# Side-chain substitutions in a nanobody against a bacterial esterase

The target was a bacterial esterase: MIENEYRFLRRVQFHETDVMGVVHHVNYLKYFEEARVDWLRWAGLESTHFPQADRMLAVLHSQVFHDGPSRFGDELEIRLQTRVLRLKIEFQYVIYKKPENQVIARGSTLHVLLDGDLKPCRPEKRFIDFVEKQKWIETLL

The starting nanobody, numbered sequentially along its chain, was: QVQLVESGGGLVQAEGSLRLSCLVSGDISNAIFMGWYRQAPGKQREFVARIFSGGNTGYADSVRGRFTISKDNSKKTLYLQMGSLQPEDTAVYYCRLVSDTPYWGQGTQVTVSS

Structure prediction before any mutation:
């Protein structure tokens, strides 16, 4: 994350806000997913996952820390870092509100890769090699 | 662009207290967390405490309940209040800021006498 160039920009949609006028907390998990999926495209790894391959990331654990609110129309930047832990894949995320760069949320998702029969399988070597070249700060949590 | 300067170290008796300060200069608007690390002679640098921009804190097990991290945004200063100090807490203590680029201070010596 810190020394990689990946960032995902998105704007808060009005349907993502609740009666209090702020983004409902569950939507941050959806923002993490949007960034994670787009990261695969950015990394050139789409062909290693569904629908281009018979493999998908299943979530084993997810966590969000809410550091500040966001509202309809806010521009958000999601940054992430990724590592392979034996047969599991971890993403950690930070969300900034632009242009102030205020940290709004942090979190993580832990995954296992499933094949077409929904059985755990190893990531492709290309995937592992790419991820192992990325720098990892000790934690965002 | 960001500079971290620690102060407040020194010699203190066991069971005593000490407060470390870390003055921050530069733009910290994108900081994810700030924290304290320490390195005892012959050992690797280890995590002590951190505070995230939203205020959540984390502590190493060895200091939980004895140390308190805090910050004063108006003074751009990070604090570590250390209580019930033991000789095992003797180390050089480093301030850290993590954003796009990690930053370290130069360290301040804390020595706890028995």
């Amino acid at each position: 994350m810190i020394e990689n160039e990946y960032r995902f920009l998105r704007r808060v949609q009005f349907h993502e806000t609740d009666v209090m006028g702020v983004v409902h907390h569950v939507n941050y998990l959806k923002y993490f997913e949007e960034a994670r999926v787009d990261w695969l495209r950015w990394a050139g790894l789409e062909s290693t996952h569904f629908p281009q391959a018979d493999r998908m990331l299943a979530v084993l654990h997810s966590q969000v820390f809410h550091d500040g609110p966001s509202r309809f129309g806010d521009e958000l930047e999601i940054r992430l870092q990724t590592r392979v832990l034996r047969l599991k894949i971890e993403f950690q995320y930070v969300i900034y509100k632009k242009p102030e760069n205020q940290v709004i949320a942090r979190g993580s998702t832990l995954h296992v890769l499933l094949d077409g029969d929904l059985k755990p399988c190893r990531p492709e070597k290309r995937f592992i090699d790419f991820v192992e070249k990325q720098k990892w700060i000790e934690t965002l949590l | 662009q960001v500079q971290l300067v620690e102060s407040g170290g020194g010699l203190v008796q066991a069971e005593g207290s000490l407060r470390l300060s870390c003055l921050v200069s530069g733009d910290i608007s994108n900081a994810i967390f700030m924290g304290w690390y320490r390195q005892a002679p012959g050992k690797q640098r280890e995590f002590v405490a951190r505070i995230f921009s939203g205020g959540n804190t984390g502590y190493a097990d060895s200091v939980r309940g004895r140390f308190t991290i805090s910050k004063d945004n108006s003074k751009k200063t990070l604090y570590l209040q250390m209580g019930s100090l033991q000789p095992e807490d003797t180390a050089v203590y480093y301030c850290r800021l993590v954003s796009d680029t990690p930053y370290w201070g130069q360290g301040t010596q804390v020595t706890v006498s028995s």

All structures and outcomes were computed, with each verdict resting on a predicted interface rather than a laboratory measurement.

## The three CDR loops

The first candidate combined S53L in CDR2 with R96K in CDR3 and was a poorer predicted binder. Binder S53 had only grazed target V103, whereas R96 had formed a salt bridge with target E138. The variant could not be placed confidently. Lysine keeps the charge but lacks arginine's reach and hydrogen-bonding geometry, a plausible cost, although the bulkier leucine may also have contributed.

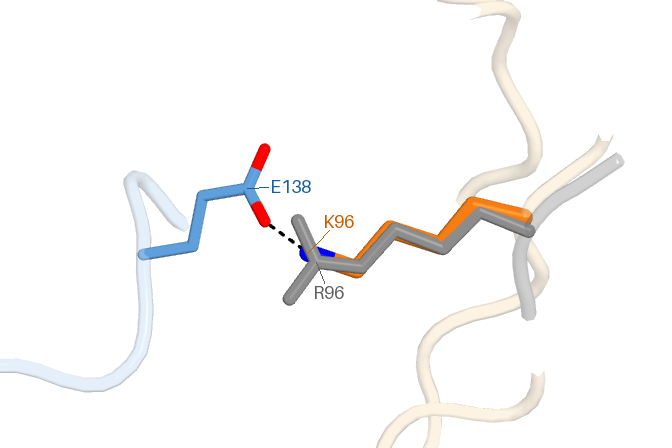
R96K beside target E138, with the old side chain gray, the new one orange and the target blue. Dashes in these pictures mark polar contacts in a single prediction; the text follows the consensus of the predictions, so the two can differ.

A31G, in CDR1, was expected to reduce affinity. The alanine had made only marginal contact with target V103, and the variant had no reliable binding mode, so contacts explained little. Glycine may have made the loop too flexible.

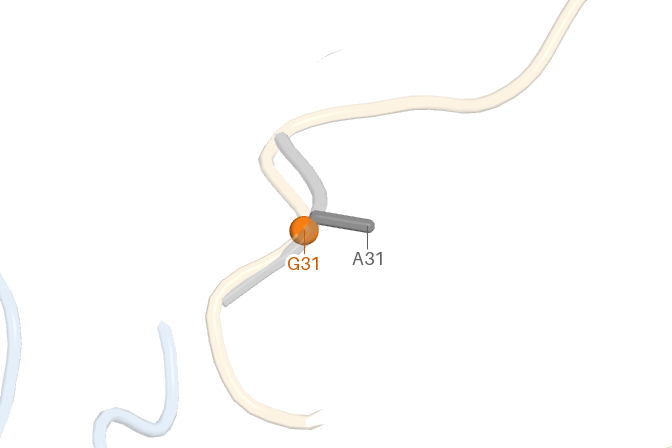
A31G, with no target residue near enough to be drawn.

The pairing of R50G and D100I was disfavored by the calculation. It removed salt bridges from CDR2 residue R50 to target E138 and from CDR3 residue D100 to target R79. Neither replacement can pair with a charge, so either loss could account for the uncertain complex that resulted.

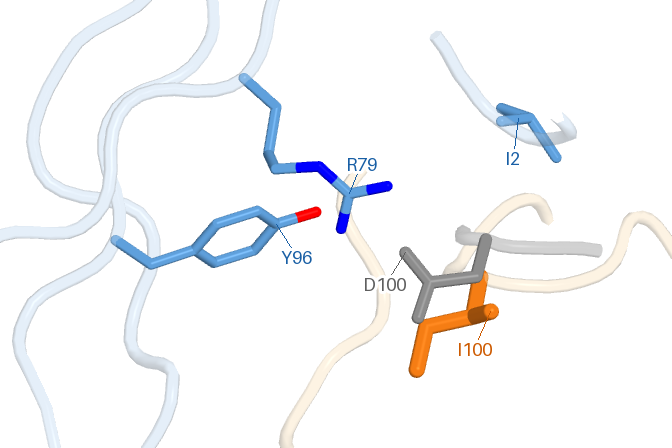
D100I laid onto the earlier pose, with target I2, R79 and Y96.

Predicted binding was weaker with F33P and V98T. In CDR1, F33 had brushed target E138 and T139, while V98 in CDR3 had rested against target I137. The new contacts were unresolved, but proline may have distorted the backbone, or threonine's hydroxyl may have suited the isoleucine poorly.

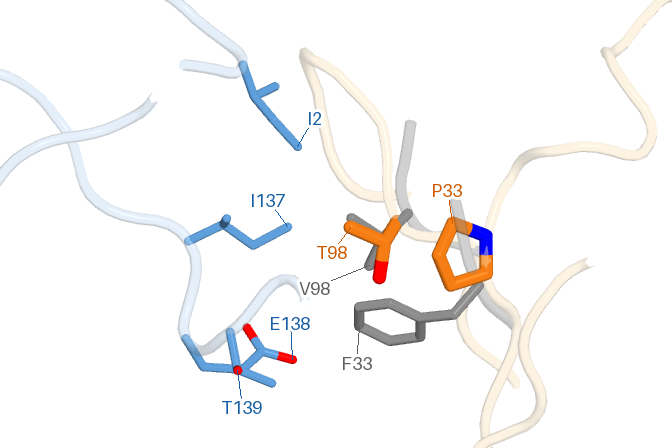
V98T and F33P laid onto the earlier pose, with target I2, I137, E138 and T139.

S29T, in CDR1, was expected to enhance affinity and gave the new working design. Serine had lightly touched target E100, N101 and Q102, whereas threonine packed against E100 and Q102, probably helped by its extra methyl group. Binder F33 also settled against target E138.

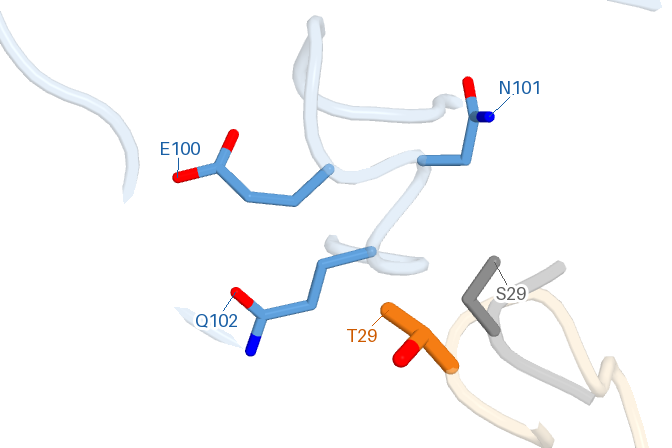
S29T with target E100, N101 and Q102.

## Charged and polar positions

The candidate carrying V98E and D100L was far inferior by the score. In the working design, V98 had no consistent partner, but D100 still formed its salt bridge with target R79. Leucine could not preserve that pairing, and glutamate may have been repelled by target E138. Without a dependable model of the complex, both explanations remained tentative.

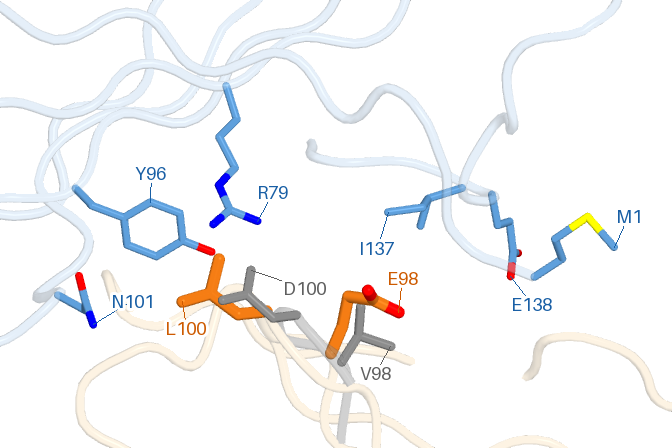
D100L and V98E with target residues including R79, Y96, I137 and E138.

N30R in CDR1, together with N56G in CDR2, gave a much better predicted binder, and both were carried forward. N30 had packed against target Y96. R30 kept that contact, made a backbone hydrogen bond to Y96, formed a salt bridge with target E77, and both packed against and hydrogen-bonded to target N101. These gains apparently outweighed the nearby positive charges of target R7, R79 and K98.

Binder N56 had only skimmed target F65 and R106, and G56 had no persistent contact. Elsewhere, binder P102 gained packing against target I137, while binder I32 lost its contact with target L140. The arginine was the likelier contributor, although it was not tested alone.

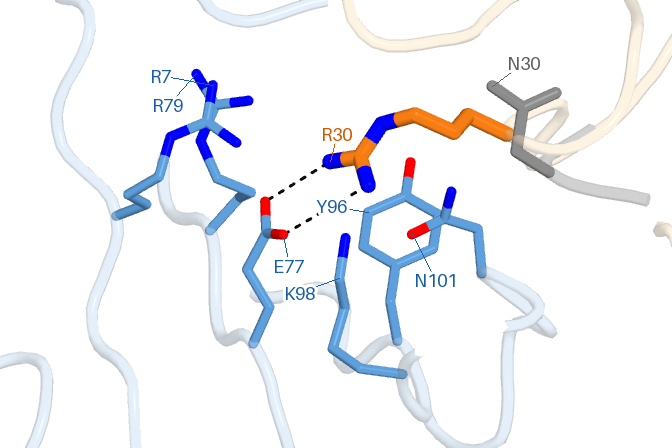
N30R among target R7, E77, R79, Y96, K98 and N101.

R50Q was expected to reduce affinity sharply. By this stage binder R50 lay only at the edge of target E138 and T139, so its contacts did not explain so large an effect, or why the variant lacked a trustworthy placement. A positive charge near E138 may have mattered even without a direct salt bridge.

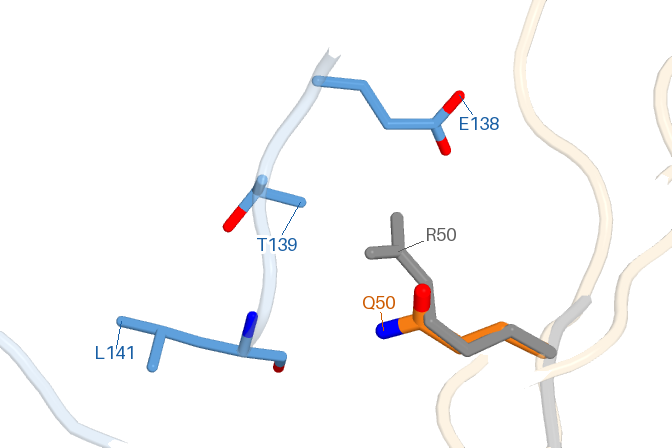
R50Q laid onto the earlier pose, with target E138, T139 and L141.

The reversion R30N, accompanied by A31V, was strongly disfavored by the calculation. Asparagine still lay against target Y96 and N101, but the hydrogen bonds to them and the salt bridge to E77 disappeared, as did the packing of binder P102 against target I137. Valine, like alanine, scarcely reached target V103. Since G56 remained, the result supported a role for R30, though a penalty from valine could not be excluded.

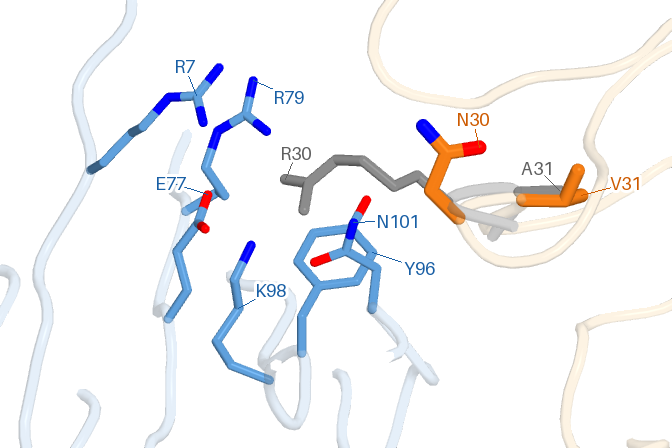
R30N and A31V with target residues including E77, Y96 and N101.

Predicted binding was much weaker after S99Y in CDR3. The serine's backbone had hydrogen-bonded to the backbone of target M1. Such a bond needs no particular side chain, so the bulky ring may instead have crowded the site or reshaped the loop. The variant's position was too uncertain to tell.

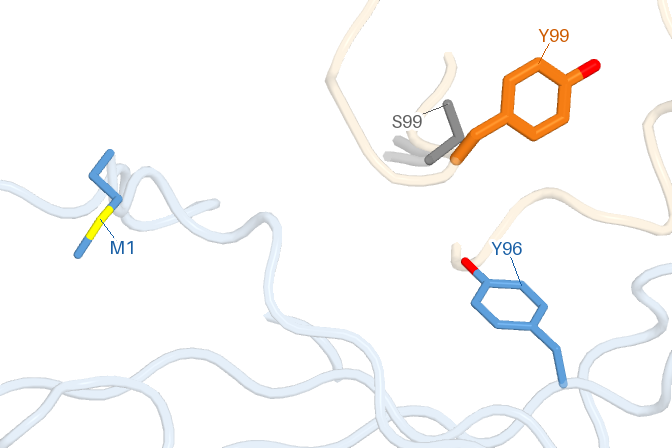
S99Y with target M1 and Y96.

## Nonpolar positions and their neighbors

Combining F33G with D100K produced a far poorer predicted binder with no well-defined orientation. Glycine removed the ring that had lain against target E138, and lysine replaced the acidic partner of target R79 with a like charge. Lost packing, repulsion or both could have been responsible.

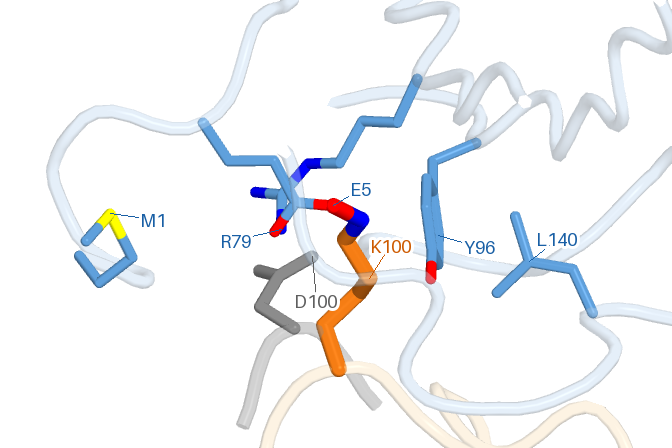
D100K with target M1, E5, R79, Y96 and L140.

The CDR2 substitutions R50L and F52I were together markedly inferior by the score. R50 had made glancing contact with target E138 and T139, while F52 had covered target R106, L140 and L141. No convincing complex emerged. Isoleucine may have been too small to span that surface, but replacing R50 alone had already proved costly, so the effect of F52I remained unclear.

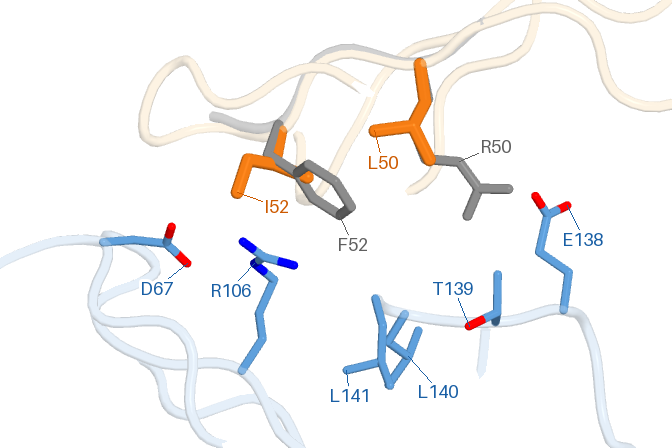
F52I and R50L laid onto the earlier pose, with target residues including R106, E138, L140 and L141.

The calculation heavily disfavored I32T with G54F. In CDR1, I32 had packed against target M1, V94 and R106, whereas G54 in CDR2 had just reached target D67. The variant's contacts could not be assigned. Threonine may have weakened nonpolar packing, and phenylalanine may have been too large for the space beside D67.

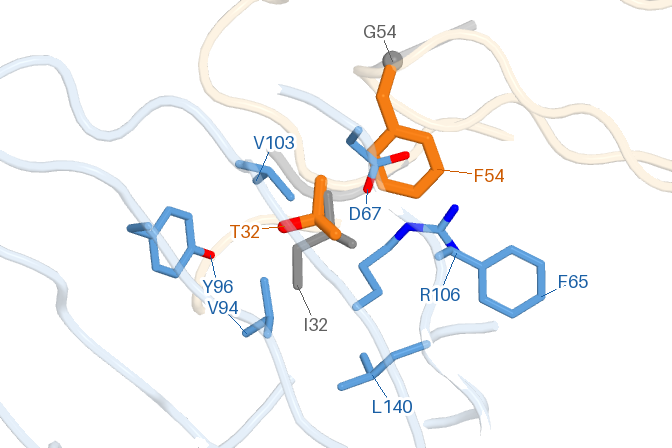
I32T and G54F laid onto the earlier pose, with target residues including D67, V94 and R106.

G54A with D100F was expected to enhance affinity greatly, and both entered the working design. Alanine turned glycine's marginal contact with target D67 into packing. Phenylalanine gave up the salt bridge to target R79 and instead lay against R79, L80, V94, I137 and L140. Binder I32 and F33 also gained packing against target L140.

Covering this largely hydrophobic patch plausibly more than repaid the lost charge pair, though the alanine's share could not be separated. Isoleucine and leucine at position 100 had appeared in disfavored candidates, either because a broad ring fitted better or because their accompanying substitutions masked a benefit.

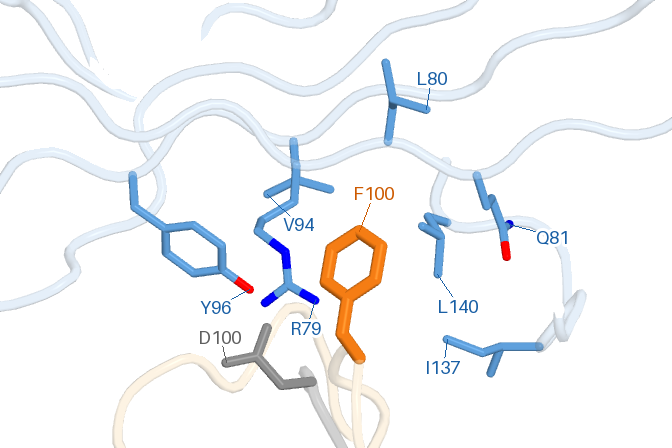
D100F with target R79, L80, Q81, V94, Y96, I137 and L140.

A candidate with T29S and F33L was a poorer predicted binder. Position 29 changed little, as threonine by then only grazed target N101 and serine grazed E100 and N101. However, F33 had packed against target E138 and L140, whereas leucine merely brushed T139, and binder I32 lost its packing against target R106. Loss of the ring was therefore the more likely cause.

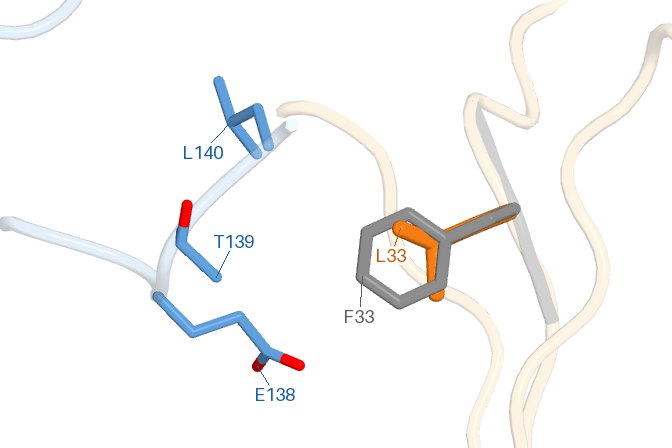
F33L with target E138, T139 and L140.

## The assembled interface

The best design carried S29T, N30R, G54A, N56G and D100F. Its interface was modelled confidently, and its predicted binding was far stronger than that of the starting nanobody.

Its sequence was: QVQLVESGGGLVQAEGSLRLSCLVSGDITRAIFMGWYRQAPGKQREFVARIFSAGGTGYADSVRGRFTISKDNSKKTLYLQMGSLQPEDTAVYYCRLVSFTPYWGQGTQVTVSS

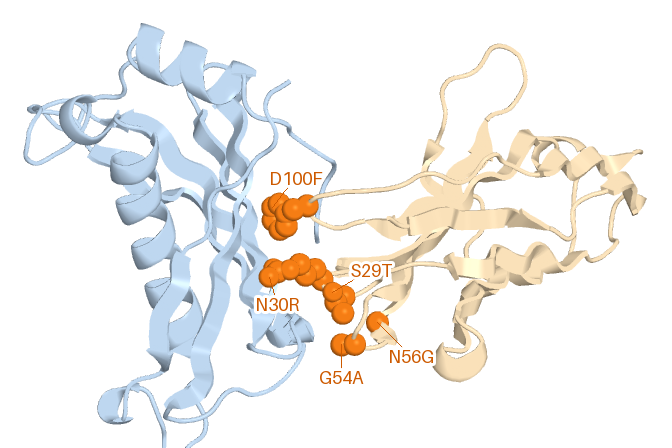
The final complex, with the target pale blue, the binder pale orange and the side chains that differ from the start as orange spheres.

The predictions favored a nonpolar center built from aromatic rings at binder positions 33, 52 and 100 and an aliphatic side chain at 32, together covering target R79, L80, V94, R106, I137, L140 and L141. Around it, they favored a long cationic side chain at binder position 30, reaching target E77 alongside Y96 and N101. Target E138 was held by a salt bridge from binder R96, a hydrogen bond from framework Y37 and packing from F33 and V98, while binder P102 lay against target K135 and I137. Small side chains suited the binder's periphery, with threonine at 29 and alanine at 31 and 54.

The clearest substitutions to avoid, each disfavored alone, were A31G, R50Q and S99Y, although none removed a close side-chain contact. Paired substitutions argued more tentatively against shortening R30 or R96, removing the rings at 33 or 52, making 32 or 98 polar, and placing a bulky residue at 54 or a positive charge at 100.